Reshaping a minibinder against a CASTOR ACT domain

The surface covered by this 94-residue minibinder comprised an exposed strand edge, a neighboring helix and a loop bearing a phenylalanine. It belonged to a CASTOR ACT domain-containing protein, of which the target sequence may represent one domain. All structures and outcomes were computed rather than measured, reflecting how a model judged each interface.

Target sequence: MKLKRICAEFSVCKLSRSADLAKLDMTSGFWFLGKTDQEVSLVCETPLVPCHTEEREDGFMAFRIEGILDFSLIGILSELSTILADHGIGIFAVSTFNTDYILVKKENYESALMHLEAAGYTVTGPKEED

Starting binder: GPRRARHPRFGNYTVLDTVEELDRVVRNREIPDSSAVLVNLPLDEGPDESEEELARRAARALSILAEGLPDDEYDFSVSGVDNLLAALIRRRPQ

Predicted complex (target, then binder):
């Protein structure tokens, strides 16, 4: 199973439920917004975070599961989470229509990918060096 | 036009081709009560569109969802990658 590095730093944000979502300017990369009766949550590249958030957490790096939507994707997020938890690495996961995006704190990112490679995953995409 | 399709994780869903179709579906409350509505919405109208034009269409789609879906009846989530926007709309259980 293939994982793809995403070459960007991400933030996880809580927005006001009254926030003007038409003013979001998501010009690059992956982003995700969820709205429920409890909250408005936004995941986006750090430079794109709106000026006013109720809460935000920076310093995430991400990878995604590569593949078409099929039966082979069932249970993969649980497997990834278990492998990383066994090494003390927490994740924030976003499931989209097409696949799962997994965010980890950047200090754990290379370690997380190394452990997943050791477990048999293939990691592709640009490596963040110099 | 709107059409039904099947998703391996989410079951049946509705495919919309344009932001205008999304607007009509939301304004007319044509969202099925018993299933999630997935919108697979290409944002570009050609290979040469700027990032700003794609972002403006994404913002318009978000505005349609935020303004047209009653806060106390619906949850939604939206994701964007490249030129594709996907939305999941779910009516809360009564």
């Amino acid at each position: 199973m293939k994982l793809k590095r995403i070459c960007a730093e991400f933030s996880v944000c809580k927005l006001s439920r009254s926030a003007d979502l038409a003013k979001l300017d998501m010009t690059s990369g992956f982003w995700f917004l969820g709205k429920t009766d409890q909250e408005v949550s936004l995941v986006c590249e750090t430079p794109l975070v709106p000026c006013h958030t109720e809460e935000r957490e920076d310093g995430f790096m991400a990878f995604r599961i590569e593949g078409i939507l099929d039966f082979s994707l069932i249970g993969i997020l649980s497997e990834l989470s278990t492998i990383l938890a066994d090494h003390g690495i927490g994740i924030f996961a976003v499931s989209t229509f097409n696949t799962d995006y997994i965010l980890v704190k950047k200090e754990n990112y290379e370690s997380a990918l190394m452990h997943l490679e050791a477990a048999g995953y293939t990691v592709t995409g640009p490596k963040e060096e110099d | 036009g709107p059409r039904r399709a099947r998703h391996p994780r989410f079951g049946n869903y509705t495919v919309l081709d344009t932001v205008e179709e999304l607007d009509r579906v939301v304004r007319n409350r044509e969202i099925p009560d018993s299933s999630a509505v997935l919108v697979n919405l290409p944002l570009d109208e050609g290979p040469d569109e700027s990032e700003e034009e794609l972002a403006r269409r994404a913002a318009r789609a978000l505005s349609i969802l935020a303004e047209g879906l009653p806060d106390d009846e619906y949850d939604f989530s939206v994701s964007g990658v490249d030129n594709l926007l996907a939305a999941l709309i779910r009516r809360r259980p009564q």

The binder's fourth strand paired with the target's strand edge, with backbone hydrogen bonds from binder F76, V78 and G80 to target K35, L33 and W31, respectively. Binder H7, F10, Y13 and L38 gathered around target F97, while the binder's second helix lay against target A22, T27 and W31. Each candidate was made from, and compared with, the parent sequence, meaning the best design up to that point.

The first change was S79T, in the fourth strand, where serine had rested against target F32 and T96. This candidate was predicted to outperform the starting binder, and it became the parent sequence. Threonine touched target F30 and T96, and binder R9 gained a hydrogen bond to the backbone of that same T96. Threonine's branched side chain favors strands, so it probably steadied the pairing while adding a little packing surface.

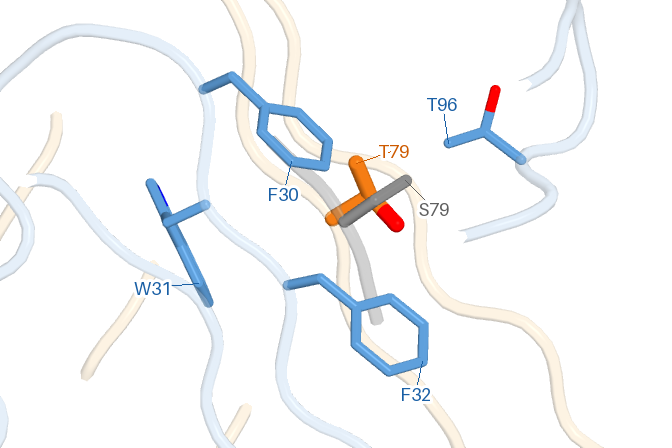
S79T near target F30, W31, F32 and T96, with the old side chain gray, the new one orange and target residues blue. In every panel, a dashed line is a polar contact in that particular model; the text counts only contacts that most of the models share.

L85Y replaced a fifth-strand leucine that lay against target W31. The computed call on binding was worse. Tyrosine kept that contact and hydrogen-bonded to the backbone of target M26, but binder A58 lost touch with target W31. The larger ring may have disturbed the packing around the tryptophan by more than a hydrogen bond could repay.

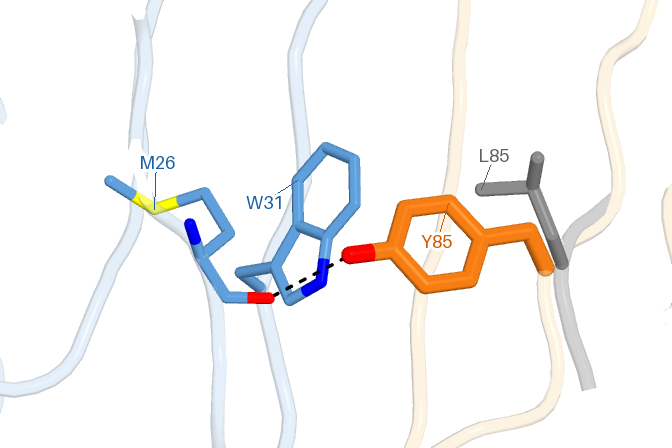
L85Y beside target M26 and W31.

D75A removed a fourth-strand aspartate that touched target T36 and sat near the like charge of target D37. The predicted effect on binding was strongly negative. The binder could no longer be placed reliably, leaving no contacts to interpret. Any relief from charge repulsion was apparently outweighed by some other role of the aspartate.

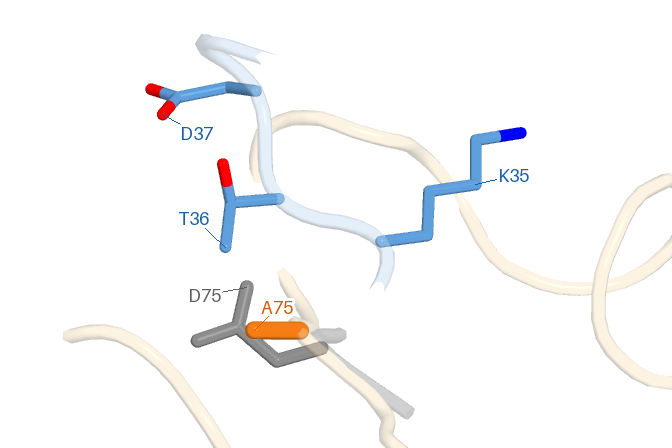
D75A beside target K35, T36 and D37.

Farther along that strand, S77M lengthened a side chain that met target F32. Modeling suggested that the binder lost affinity. Methionine still met target F32, now joined by binder T79, while binder R9 moved its hydrogen bond from target T96 to S95. A long, flexible side chain is costly to immobilize, and this one perhaps paid that cost without finding a new partner.

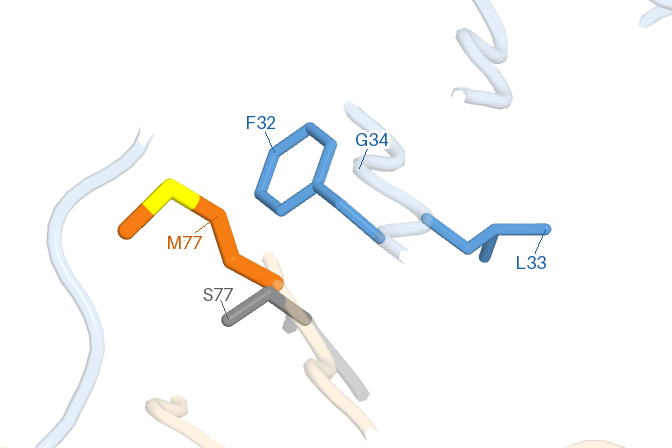
S77M with target F32, L33 and G34.

V78Y altered the middle of the paired strand, where valine touched target W31 and shared backbone hydrogen bonding with target L33. This candidate fell far short of the parent sequence in predicted binding. Tyrosine preserved both interactions and reached target M26, but binder A58 and A59 lost their contacts with target W31 and A22, respectively. The ring probably crowded the second helix, and gains elsewhere, including a salt bridge from binder D82 to target R64, did not compensate.

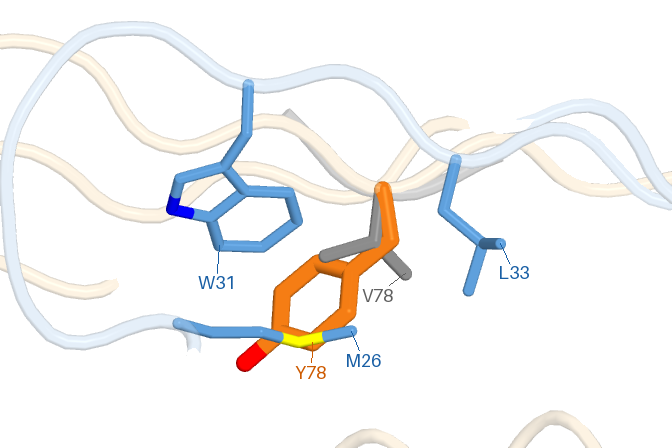
V78Y among target M26, W31 and L33.

L84I changed a fifth-strand leucine that had no consistent contact with the target. The computed call was no real difference, and the parent sequence was kept. Isoleucine found no partner either. Elsewhere, binder A86 met target F97 and binder R92 formed a salt bridge with target D37, while binder R9 lost its bond to target T96. A similar hydrophobic residue seemed acceptable here.

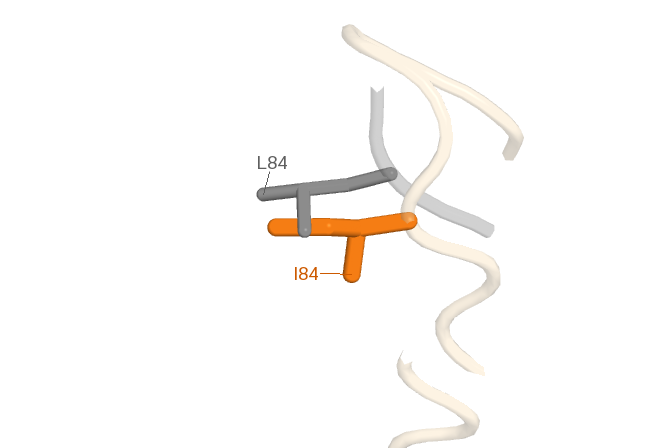
L84I, with no target residue close enough to be drawn.

F76N replaced a fourth-strand phenylalanine that leaned on target K35 and paired with its backbone. The modeled effect on binding was severely negative. No dependable arrangement of the complex emerged. Asparagine is smaller, polar and less suited to strands, so the change plausibly removed both hydrophobic packing and support for the backbone pairing.

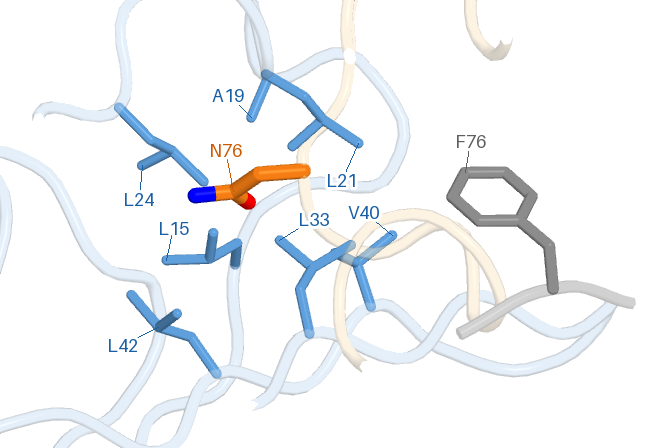
F76N laid onto the parent's pose, with target L15, A19, L21, L24, L33, V40 and L42.

T79H revisited the threonine that touched target F30 and T96. According to the modeling, the binder lost affinity. Histidine contacted target F32 and T96, the same partners as the original serine. Of the three residues tried here, threonine alone branched next to the backbone, suggesting that its compact shape and strand preference mattered more than size.

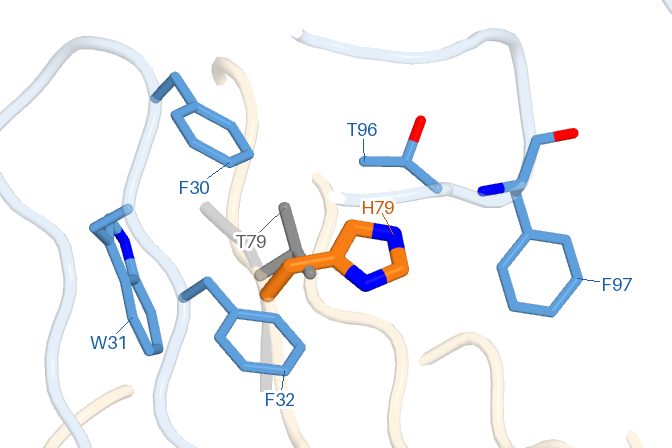
T79H with target F30, W31, F32, T96 and F97.

V78F returned to the valine that lay against target W31 and paired with target L33. The binder carrying it was predicted to underperform the parent sequence by a wide margin. Phenylalanine kept both interactions, and binder A58 and L62 gained target M26, but binder A59 parted from target A22 and binder T79 from target F30. Since both aromatic replacements fared badly, ring bulk was a likelier cause than tyrosine's hydroxyl.

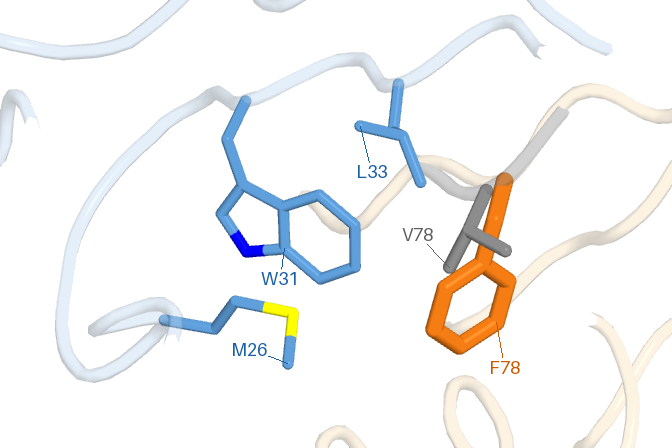
V78F among target M26, W31 and L33.

D75L put a hydrophobic residue of similar size in place of the aspartate beside target T36 and D37. The call on predicted binding was far worse. As with alanine, no trustworthy placement was found, so restoring bulk was not enough. The aspartate's charge or polarity may have supported the binder's local structure, though its target contacts did not explain the result.

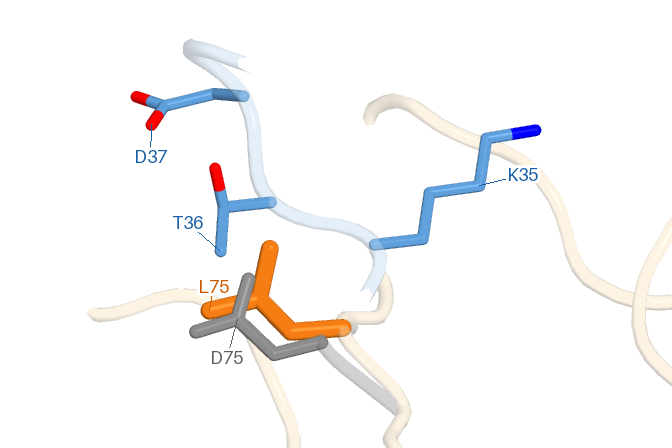
D75L beside target K35, T36 and D37.

A66L enlarged a second-helix alanine that only grazed target L21 and K35. The expected effect on binding was strongly negative. Leucine still only grazed them, and although binder D71 gained packing against target R17 and K35, losses included binder A58 against target W31 and binder P8 against target F71. The extra bulk seemed to shift the binder without filling a pocket.

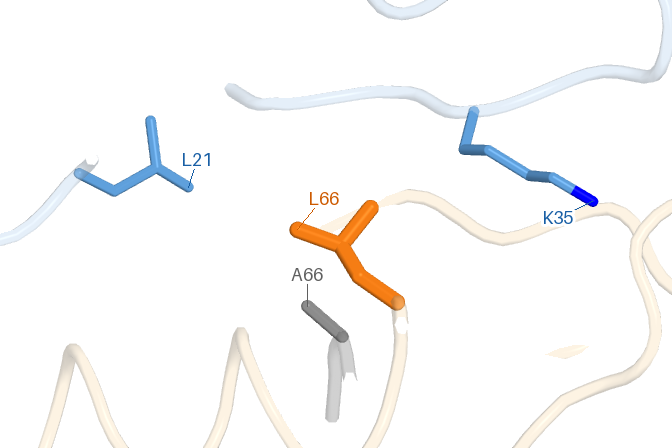
A66L near target L21 and K35.

G80Y added a side chain where a fourth-strand glycine had bonded to the backbone of target W31. Modeling indicated a loss of affinity. Tyrosine kept the backbone bond and settled against the tryptophan, but binder A58 and L85 both lost contact with it. The new ring probably displaced packing for which glycine had left room.

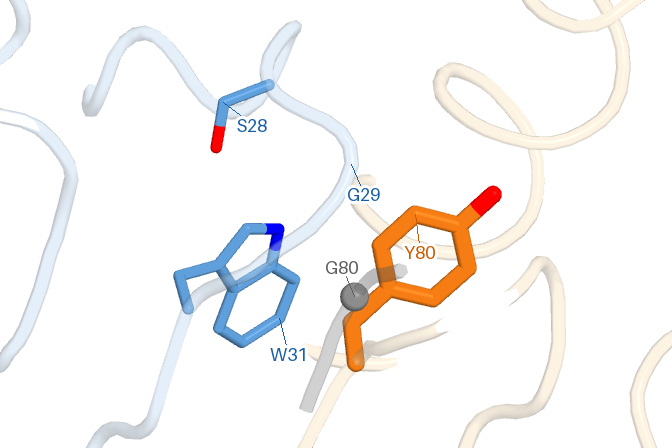
G80Y with target S28, G29 and W31.

N40L replaced a third-strand asparagine that had no lasting contact with the target. This candidate far outperformed the parent sequence in predicted binding and took its place, carrying S79T along. Leucine joined the binder residues around target F97. Binder S63 also gained target A22 and binder V81 gained target T96, although binder A58 left target W31 and binder T79 left target F30. A nonpolar side chain likely completed a hydrophobic pocket for the target's phenylalanine, shielding the ring from water better than an amide could.

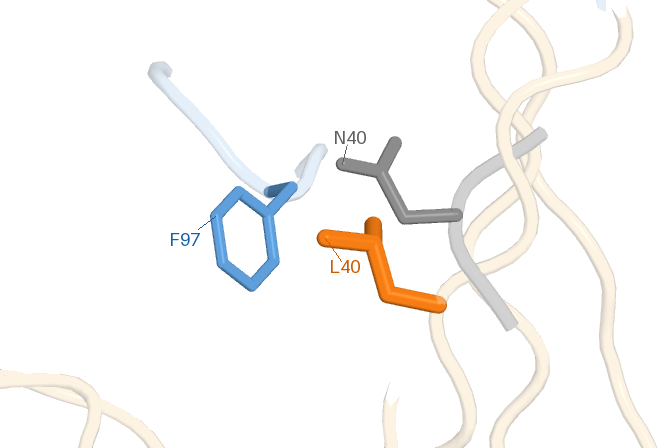
N40L beside target F97.

L84Q changed a leucine that, in the new parent sequence, lightly brushed target F97 and N98. The computed call was much worse. Glutamine made no stable target contact, and binder L40, A55 and L62 lost target F97, T27 and W31, respectively. Given the earlier tolerance of isoleucine, a hydrophobic residue here probably supported the fold that positioned those side chains.

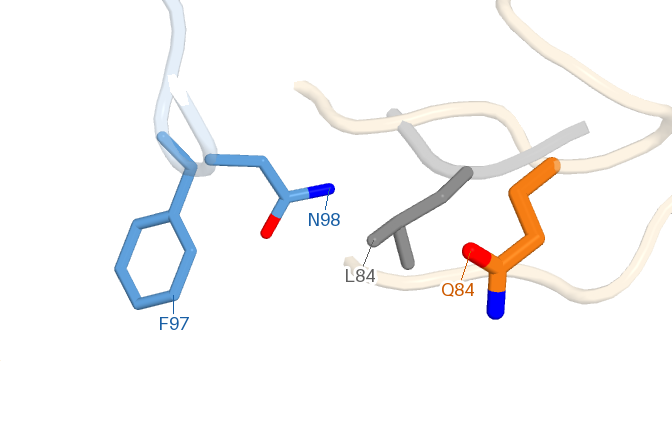
L84Q near target F97 and N98.

F10M exchanged a binder loop phenylalanine that rested on target F97. The predicted effect on binding was sharply negative. Methionine still reached that ring, but binder L40 no longer did, and the contacts of binder S63 with target A22 and binder V81 with target T96 disappeared. A rigid aromatic wall may have shaped the pocket in a way a flexible chain could not.

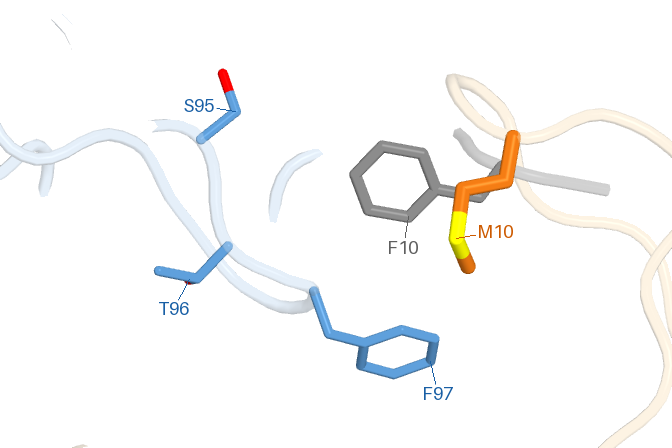
F10M with target S95, T96 and F97.

L85M substituted the fifth-strand leucine lying against target W31. Modeling suggested that the binder lost a great deal of affinity. Methionine kept the contact, and binder D82 gained a backbone bond to target G29, but binder L62, S63 and V81 lost target L33, A22 and T96, respectively. Taken with the tyrosine result, this implied that leucine's particular shape helped seat the surrounding interface.

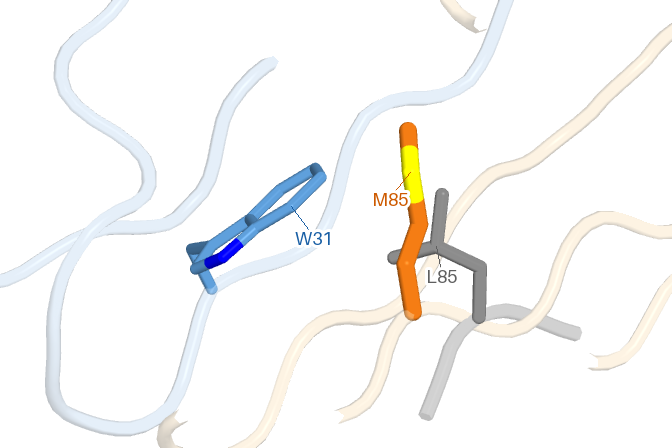
L85M beside target W31.

The best design overall was N40L/S79T, which had a confidently modeled interface and was predicted to bind far better than the starting binder.

Final binder: GPRRARHPRFGNYTVLDTVEELDRVVRNREIPDSSAVLVLLPLDEGPDESEEELARRAARALSILAEGLPDDEYDFSVTGVDNLLAALIRRRPQ

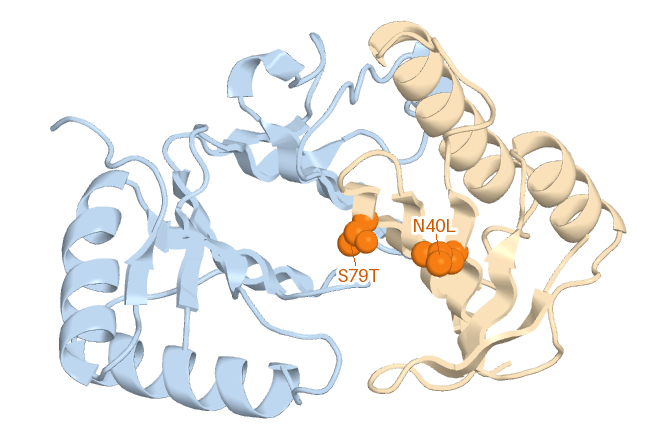
The whole final complex, with the target pale blue, the binder pale orange and the N40L/S79T side chains as orange spheres.

The predictions favored a binder that enclosed target F97 with H7, F10, Y13, L38 and L40, preferring phenylalanine to methionine at position 10 and leucine to asparagine at 40. They also favored backbone pairing with target K35, L33 and W31 through a large hydrophobic residue at binder position 76, a compact valine at 78 and glycine at 80, with a small serine at 77 and threonine at 79 between them. Binder L62 and L85 packed against target W31, and salt bridges joined binder R9 to target D100 and binder D71 to target R17 and K35, though positions 9, 62 and 71 were never varied.

The predictions disfavored aromatic rings at binder positions 78, 80 and 85, extra bulk at 66, methionine at 77 or 85, polar amides at 76 or 84, and nonpolar replacements for D75 despite its like-charged neighbor. Overall, they favored adding hydrophobic cover around target F97 while preserving the close fit around target W31.